Biochemist: This site on a DM2 domain-containing protein mixes exposed hydrophobic side chains with lysines, arginines and a glutamate. How can a nanobody cover the greasy parts while accommodating the charges?

The target sequence is: MKPLPVSPALKKFVGAPEVSRPEAVKKIWDHIKSNNLQNPANKREIRCDDKLKSIFDGKETVGMMEIAELKACGILDKENSHI

The starting nanobody, numbered sequentially rather than by an antibody scheme, is: QVQLVESGGGPVEAGGSLRLSCAASGRTFDIYTFAWFRQAPGKEREFLSVLQWADGTASIADSVKGRFTMSRDPAKITVYLQMNGLKPEDTAVYYCAAVPGPDLDEDEMRELADDWGQGTQVTVSS

This is the structural model for those sequences.
Amino acid sequence: MKPLPVSPALKKFVGAPEVSRPEAVKKIWDHIKSNNLQNPANKREIRCDDKLKSIFDGKETVGMMEIAELKACGILDKENSHI
Amino acid sequence: QVQLVESGGGPVEAGGSLRLSCAASGRTFDIYTFAWFRQAPGKEREFLSVLQWADGTASIADSVKGRFTMSRDPAKITVYLQMNGLKPEDTAVYYCAAVPGPDLDEDEMRELADDWGQGTQVTVSS
Repeated sequence: MKPLPVSPALKKFVGAPEVSRPEAVKKIWDHIKSNNLQNPANKREIRCDDKLKSIFDGKETVGMMEIAELKACGILDKENSHI
Repeated sequence: QVQLVESGGGPVEAGGSLRLSCAASGRTFDIYTFAWFRQAPGKEREFLSVLQWADGTASIADSVKGRFTMSRDPAKITVYLQMNGLKPEDTAVYYCAAVPGPDLDEDEMRELADDWGQGTQVTVSS
């Protein structure tokens, strides 16, 4: 499994110079669950704390698909470079 | 987002076996958690099993442990539910579900699932 290039913010968050998409998403979700960042009225919506805002370009909230794709962090699908 | 198609259901005699398939298509399924649920008439959907796609780790609900197993085939981008020792009370529509997130449990899959298949009917005759 080849790691993909990551933004500086994501590097700081995961604590590693390279990370695979599954590893990055897992670390983000571990953070979300341990800090109870899901909106209780809509748990598919994540209320970003300062750490997540640094990853997601300052957004106040992100959706589950935004996390899965990690587009704001610069991670791109190996076969899909037009994003 | 992924799209899901269940298949493999049908009539079966008690004591028999079936393998259900849930073929997935779409992007980023490598970070999805998949689950099987079933729903008998007049009942709420019942959780059966959950599998994390990335490493294939799966767990099975206690009510069907020992009879049902969940697995995946990375080449076909498909999850399976192998059902053995079928009983009339297993008669239901079986659904697969997918959620973009790793290591989700039963409660999380039930609450967060938005990508459901259309279901496949299993009918177990006595």

Structural biologist: All the structures and outcomes here are computed, not measured. The nanobody starts with CDR1 against the target's Arg21, Pro22, Val25, Ala68 and Glu69. CDR3 covers Trp29, Met64 and Met65 and forms salt bridges with Lys26, Lys33, Lys43 and Arg44. Each mutant is compared with the parent, the best design so far.

Biochemist: What does Leu112Phe do in the nanobody's CDR3?

Structural biologist: The modelled interface deteriorates. Leucine rests against the target's Lys43, Arg44 and Met64, with a backbone hydrogen bond to Arg44. The mutant has no reliable pose, but a rigid ring may be too bulky here.

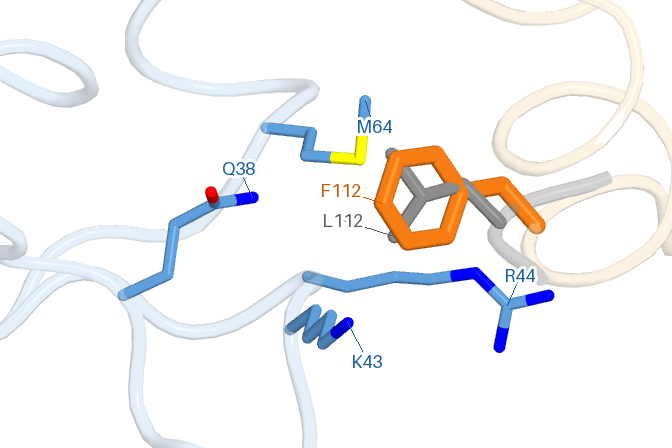
Leu112Phe near the target's Lys43, Arg44 and Met64, with the old side chain gray, the new one orange and target residues blue. In every panel, a dashed line is a polar contact in that particular model; the text counts only contacts that most of the models share.

Biochemist: And Thr28Ser and Tyr32Asn in CDR1, with Val99Tyr in CDR3?

Structural biologist: It deteriorates sharply. In the parent, these residues respectively meet the target's Glu69, graze Met65 and lie against Met64. With three substitutions and no dependable pose, the cause stays open.

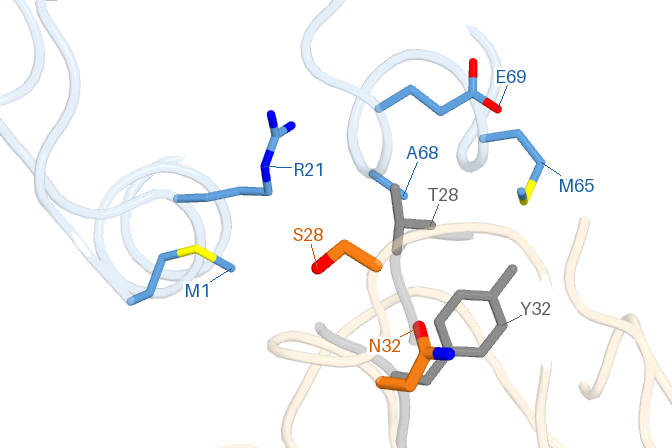
Thr28Ser and Tyr32Asn near the target's Met65, Ala68 and Glu69.

Biochemist: What about reversing a CDR1 charge with Asp30Lys?

Structural biologist: The modelled interface deteriorates. The aspartate only brushes the target's Arg21 and Pro22. Lysine might repel that arginine, though the mutant's placement is too uncertain to tell.

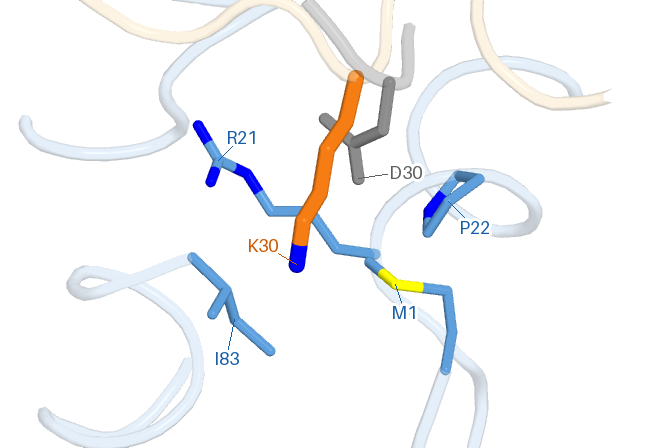
Asp30Lys near the target's Arg21 and Pro22.

Biochemist: Suppose Thr28Ser comes with Pro102Gly in CDR3.

Structural biologist: That pair brings a deterioration, with no trustworthy pose. Proline lies across the target's Val25, Lys26 and Trp29, and glycine would surrender both its surface and its rigidity. Losing threonine's methyl near Glu69 could also contribute.

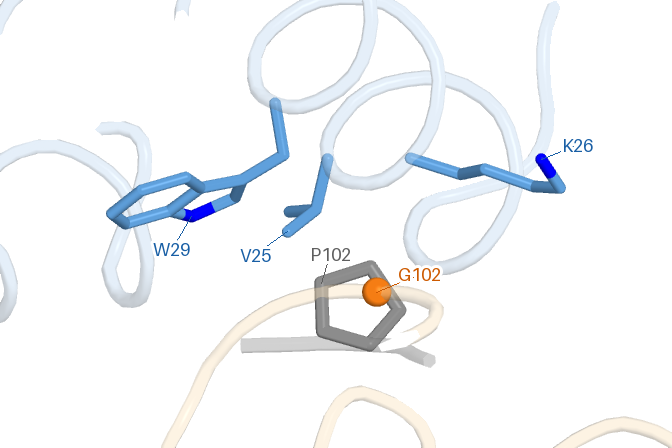
Pro102Gly near the target's Val25, Lys26 and Trp29.

Biochemist: How does Pro100Trp fare?

Structural biologist: The modelled interface deteriorates. This CDR3 proline nestles against the target's Met64 and Met65. No convincing pose emerges for tryptophan, which may crowd them or reshape the loop.

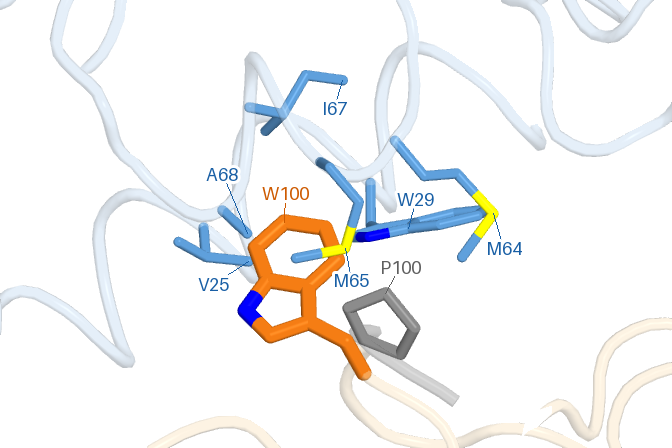
Pro100Trp near the target's Trp29, Met64 and Met65.

Biochemist: What about Ile31Gly, Asp103Asn and Leu104Ala together?

Structural biologist: The result is deterioration, and the pose is unresolved. The parent's Ile31 covers the target's Arg21, Pro22, Val25 and Ala68, its Asp103 pairs with Lys26, and its Leu104 skims Lys33. Hydrophobic surface and a charge disappear together, so I cannot separate their effects.

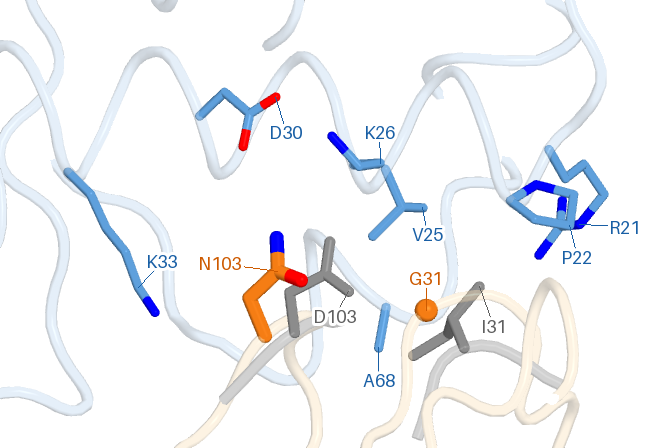
Ile31Gly and Asp103Asn near the target's Pro22, Val25, Lys26 and Ala68.

Biochemist: And Gly101Ala, between the CDR3 prolines?

Structural biologist: The modelled interface improves. Glycine hardly reaches the target's Trp29, whereas alanine packs against it. The methyl probably fills a small gap and may steady the loop. Although CDR1 loses contacts with Glu69 and Arg21, this becomes the parent.

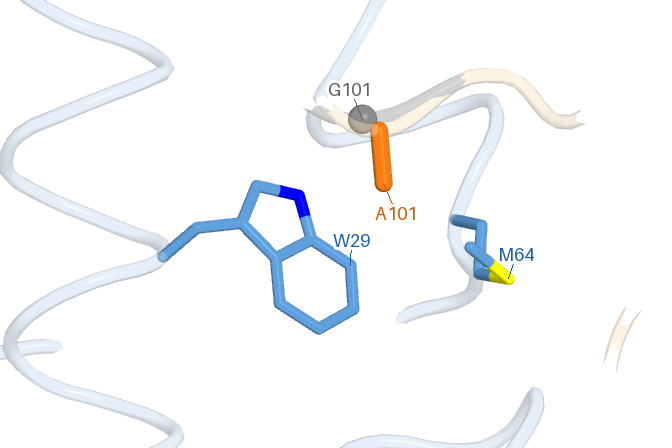
Gly101Ala near the target's Trp29 and Met64.

Biochemist: What happens with Gln52Asn in CDR2 and Asp114Glu in CDR3?

Structural biologist: It improves, and both carry forward. In this parent, Asp114 touches the target's Arg44 without a salt bridge; the longer glutamate forms one. The nanobody's Thr28 also gains Ala68 and Glu69, and its Pro102 gains Val25. Neither residue at position 52 holds a steady contact, but an indirect contribution remains possible.

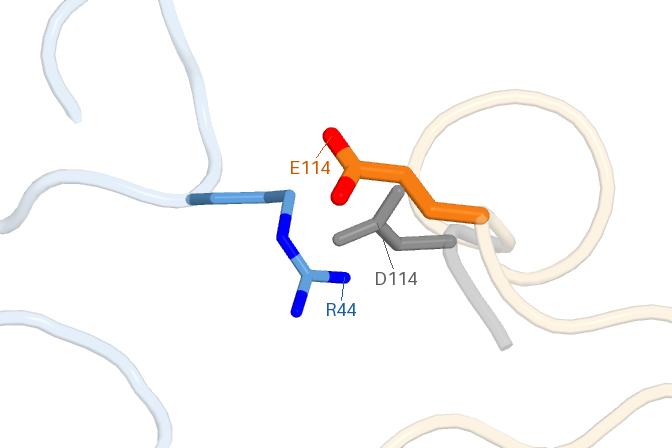
Asp114Glu beside the target's Arg44.

Biochemist: Does Arg27Thr in CDR1 matter?

Structural biologist: The modelled interface is essentially unchanged. Arginine's faint contact with the target's Glu69 goes, as does the neighboring Thr28's packing. Those contacts appear dispensable.

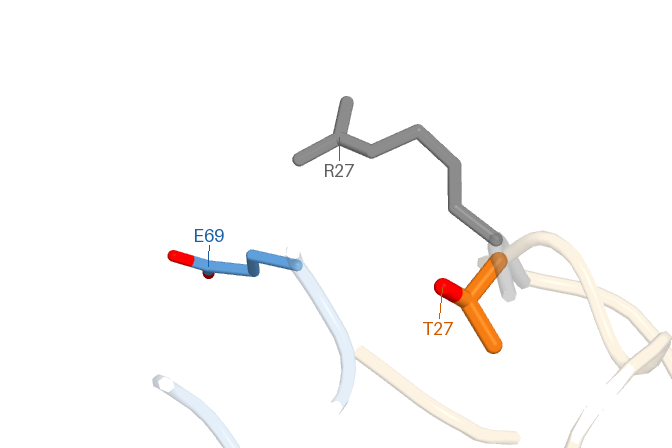
Arg27Thr near the target's Glu69.

Biochemist: How about Thr28Gln with Pro102Leu?

Structural biologist: A large deterioration follows. Glutamine keeps the target's Arg21 but loses Ala68 and Glu69. Leucine leaves Val25, Lys26 and Trp29 for Pro22. I suspect proline's compact ring suits that patch, although neither substitution is isolated.

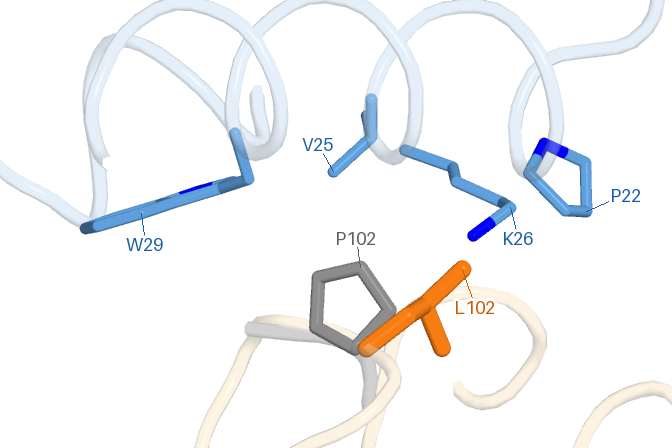
Pro102Leu near the target's Pro22, Val25, Lys26 and Trp29.

Biochemist: And Tyr32Asp with Asp103Glu?

Structural biologist: The modelled interface deteriorates greatly. The pose shifts, position 32 trades a glancing touch on the target's Met65 for a salt bridge with Lys71, and Thr28 loses its packing. Glu103 keeps the Lys26 bridge and makes a backbone hydrogen bond to Lys33, but sits near the target's own Asp30, where repulsion is plausible.

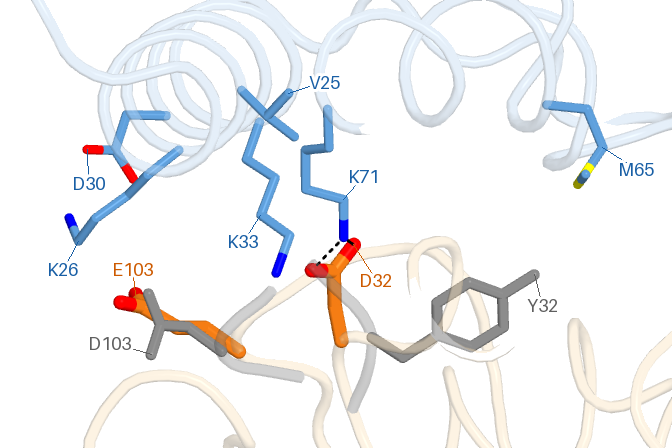
Asp103Glu and Tyr32Asp near the target's Lys26, Asp30, Lys33 and Lys71.

Biochemist: What comes of Ile31Thr, Asp103Asn and Glu114Asp?

Structural biologist: The modelled interface holds about level. Threonine keeps only Val25 of isoleucine's target partners, and the bridges to Lys26 and Arg44 disappear, along with Thr28's packing. New contacts, from the nanobody's Arg27 to Met65 and its Ala54 to Pro22, may compensate.

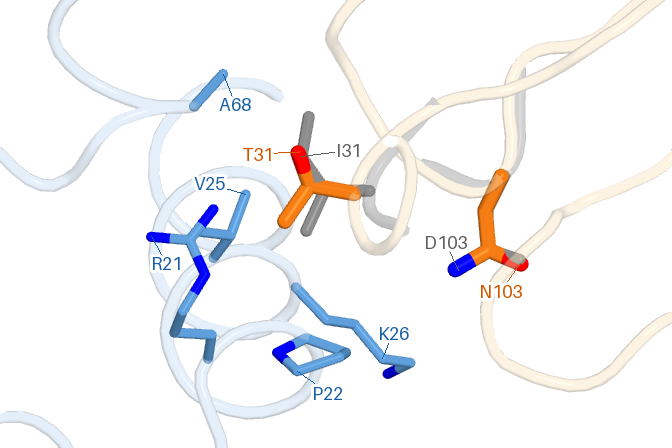
Ile31Thr and Asp103Asn near the target's Pro22, Val25 and Lys26.

Biochemist: What does Glu108Ile do in CDR3?

Structural biologist: By itself, it makes the modelled interface deteriorate severely. Glutamate forms a salt bridge with the target's Lys33; isoleucine touches that lysine but cannot balance its charge. The nanobody's Thr28 also loses its contacts, but that happens in neutral mutants too, so the missing bridge is the likelier cause.

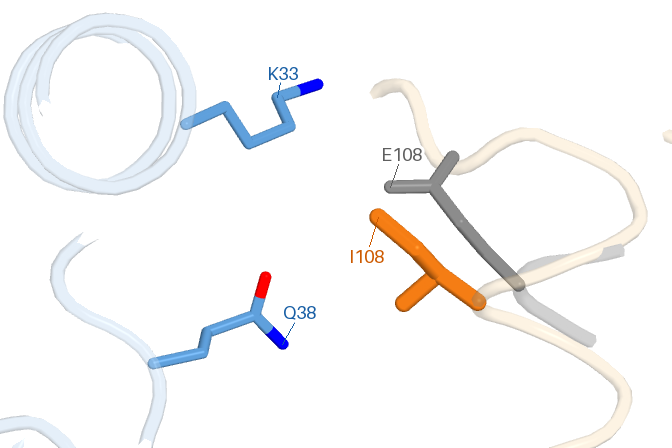
Glu108Ile near the target's Lys33 and Gln38.

Biochemist: What if Ala101Gly and Glu114Asp restore two starting residues?

Structural biologist: It deteriorates. Contact with the target's Trp29 fades, and the bridge to Arg44 dwindles to a light touch. This fits the earlier benefit of alanine, though both reversions could contribute.

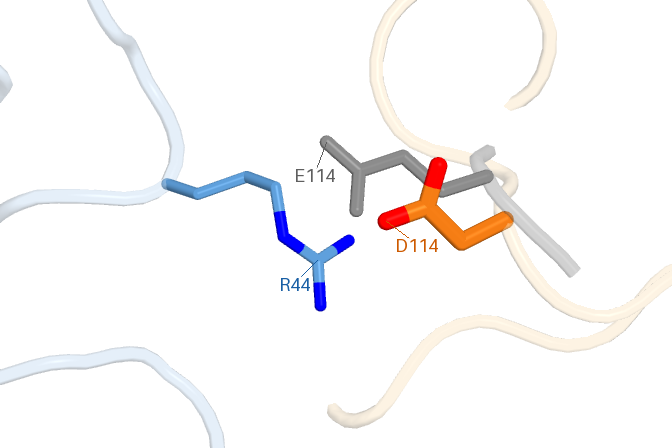
Glu114Asp beside the target's Arg44.

Biochemist: How do Asp30Glu and Tyr32Glu behave?

Structural biologist: The modelled interface deteriorates steeply, and the pose moves. The nanobody's position 30 abandons the salt bridge it has in this parent with the target's Arg21, landing on Met65 and Ala68 near the like-charged Glu69. Glu32 pairs with Lys71, and the nanobody's Phe29 gains Lys71 and Ala72 while Thr28 disengages. An acid at 32 may pull CDR1 out of place, though the earlier asparagine mutant suggests that losing tyrosine could itself matter.

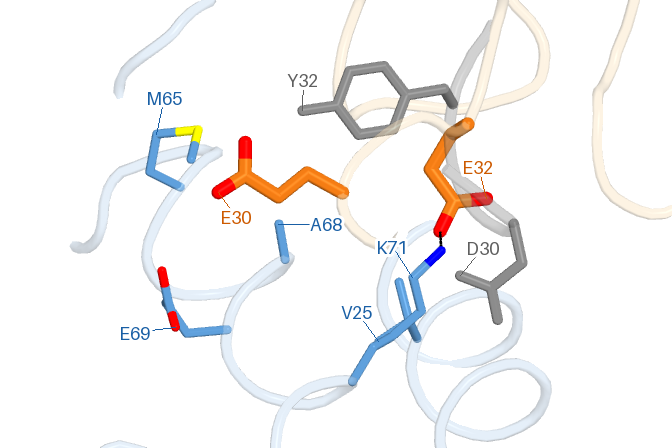
Asp30Glu and Tyr32Glu near the target's Met65, Ala68, Glu69 and Lys71, with the old binder laid onto the new pose.

Biochemist: And Glu114Gln?

Structural biologist: There is little change. Glutamine loses the salt bridge but still lies against the target's Arg44, suggesting that charge is optional here.

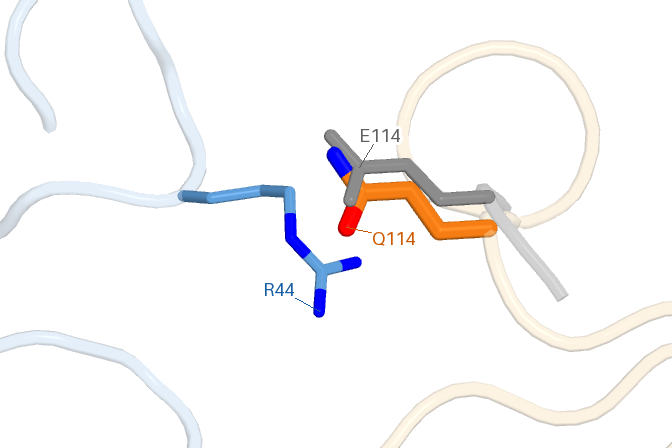
Glu114Gln beside the target's Arg44.

Biochemist: What about Ile31Val, Met109Phe and Leu112Val?

Structural biologist: The modelled interface improves, and all three are kept. Val31 retains the target's Val25 and Ala68, exchanging Pro22 for Arg21. Val112 preserves leucine's contacts, including the backbone hydrogen bond. Position 109 in CDR3 has no stable target contact before or after. The nanobody's Asp30 gains Met1, while its Thr28 loses Arg21. These modest shifts do not identify which substitution helps.

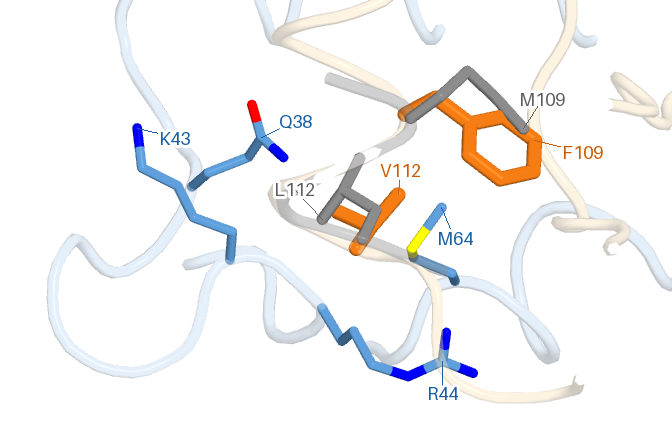
Leu112Val and Met109Phe, shown with the target's Lys43, Arg44 and Met64.

Biochemist: Which design is best overall?

Structural biologist: That mutant, carrying Ile31Val, Gln52Asn, Gly101Ala, Met109Phe, Leu112Val and Asp114Glu. Its modelled interface improves greatly over the start, although the prediction is only moderately confident.

Its sequence is: QVQLVESGGGPVEAGGSLRLSCAASGRTFDVYTFAWFRQAPGKEREFLSVLNWADGTASIADSVKGRFTMSRDPAKITVYLQMNGLKPEDTAVYYCAAVPAPDLDEDEFREVAEDWGQGTQVTVSS

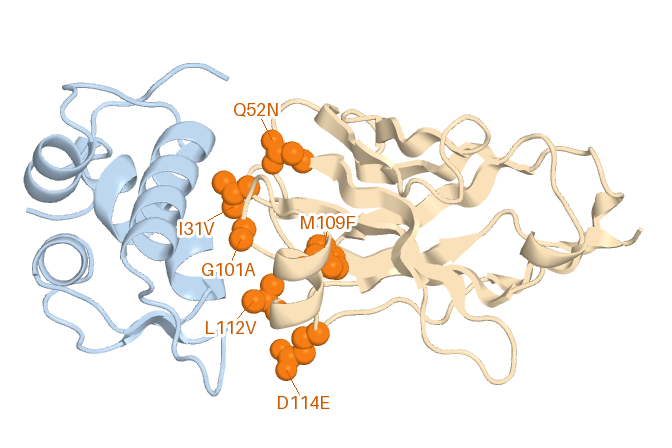
The final complex, with the target pale blue, the binder pale orange and side chains that differ from the start as orange spheres.

Biochemist: So what does this target want from a binder?

Structural biologist: The predictions favor compact hydrophobic side chains surrounded by acids. The nanobody's Pro100, Ala101 and Pro102 cover the target's Met64, Met65, Trp29 and Val25. Modest aliphatic residues suit position 31, against Val25 and Ala68, and position 112, against Lys43, Arg44 and Met64.

Among the nanobody's acids, Glu108 opposite Lys33 has the strongest support. Asp30, Asp103 and Glu111 pair with the target's Arg21, Lys26 and Lys43, while position 114 accepts glutamate or glutamine against Arg44.

The predictions disfavor large rings at 100 or 112, lysine at 30 and a hydrophobic replacement for Glu108. They also caution against replacing Pro102 or Tyr32, although that evidence comes only from combined substitutions.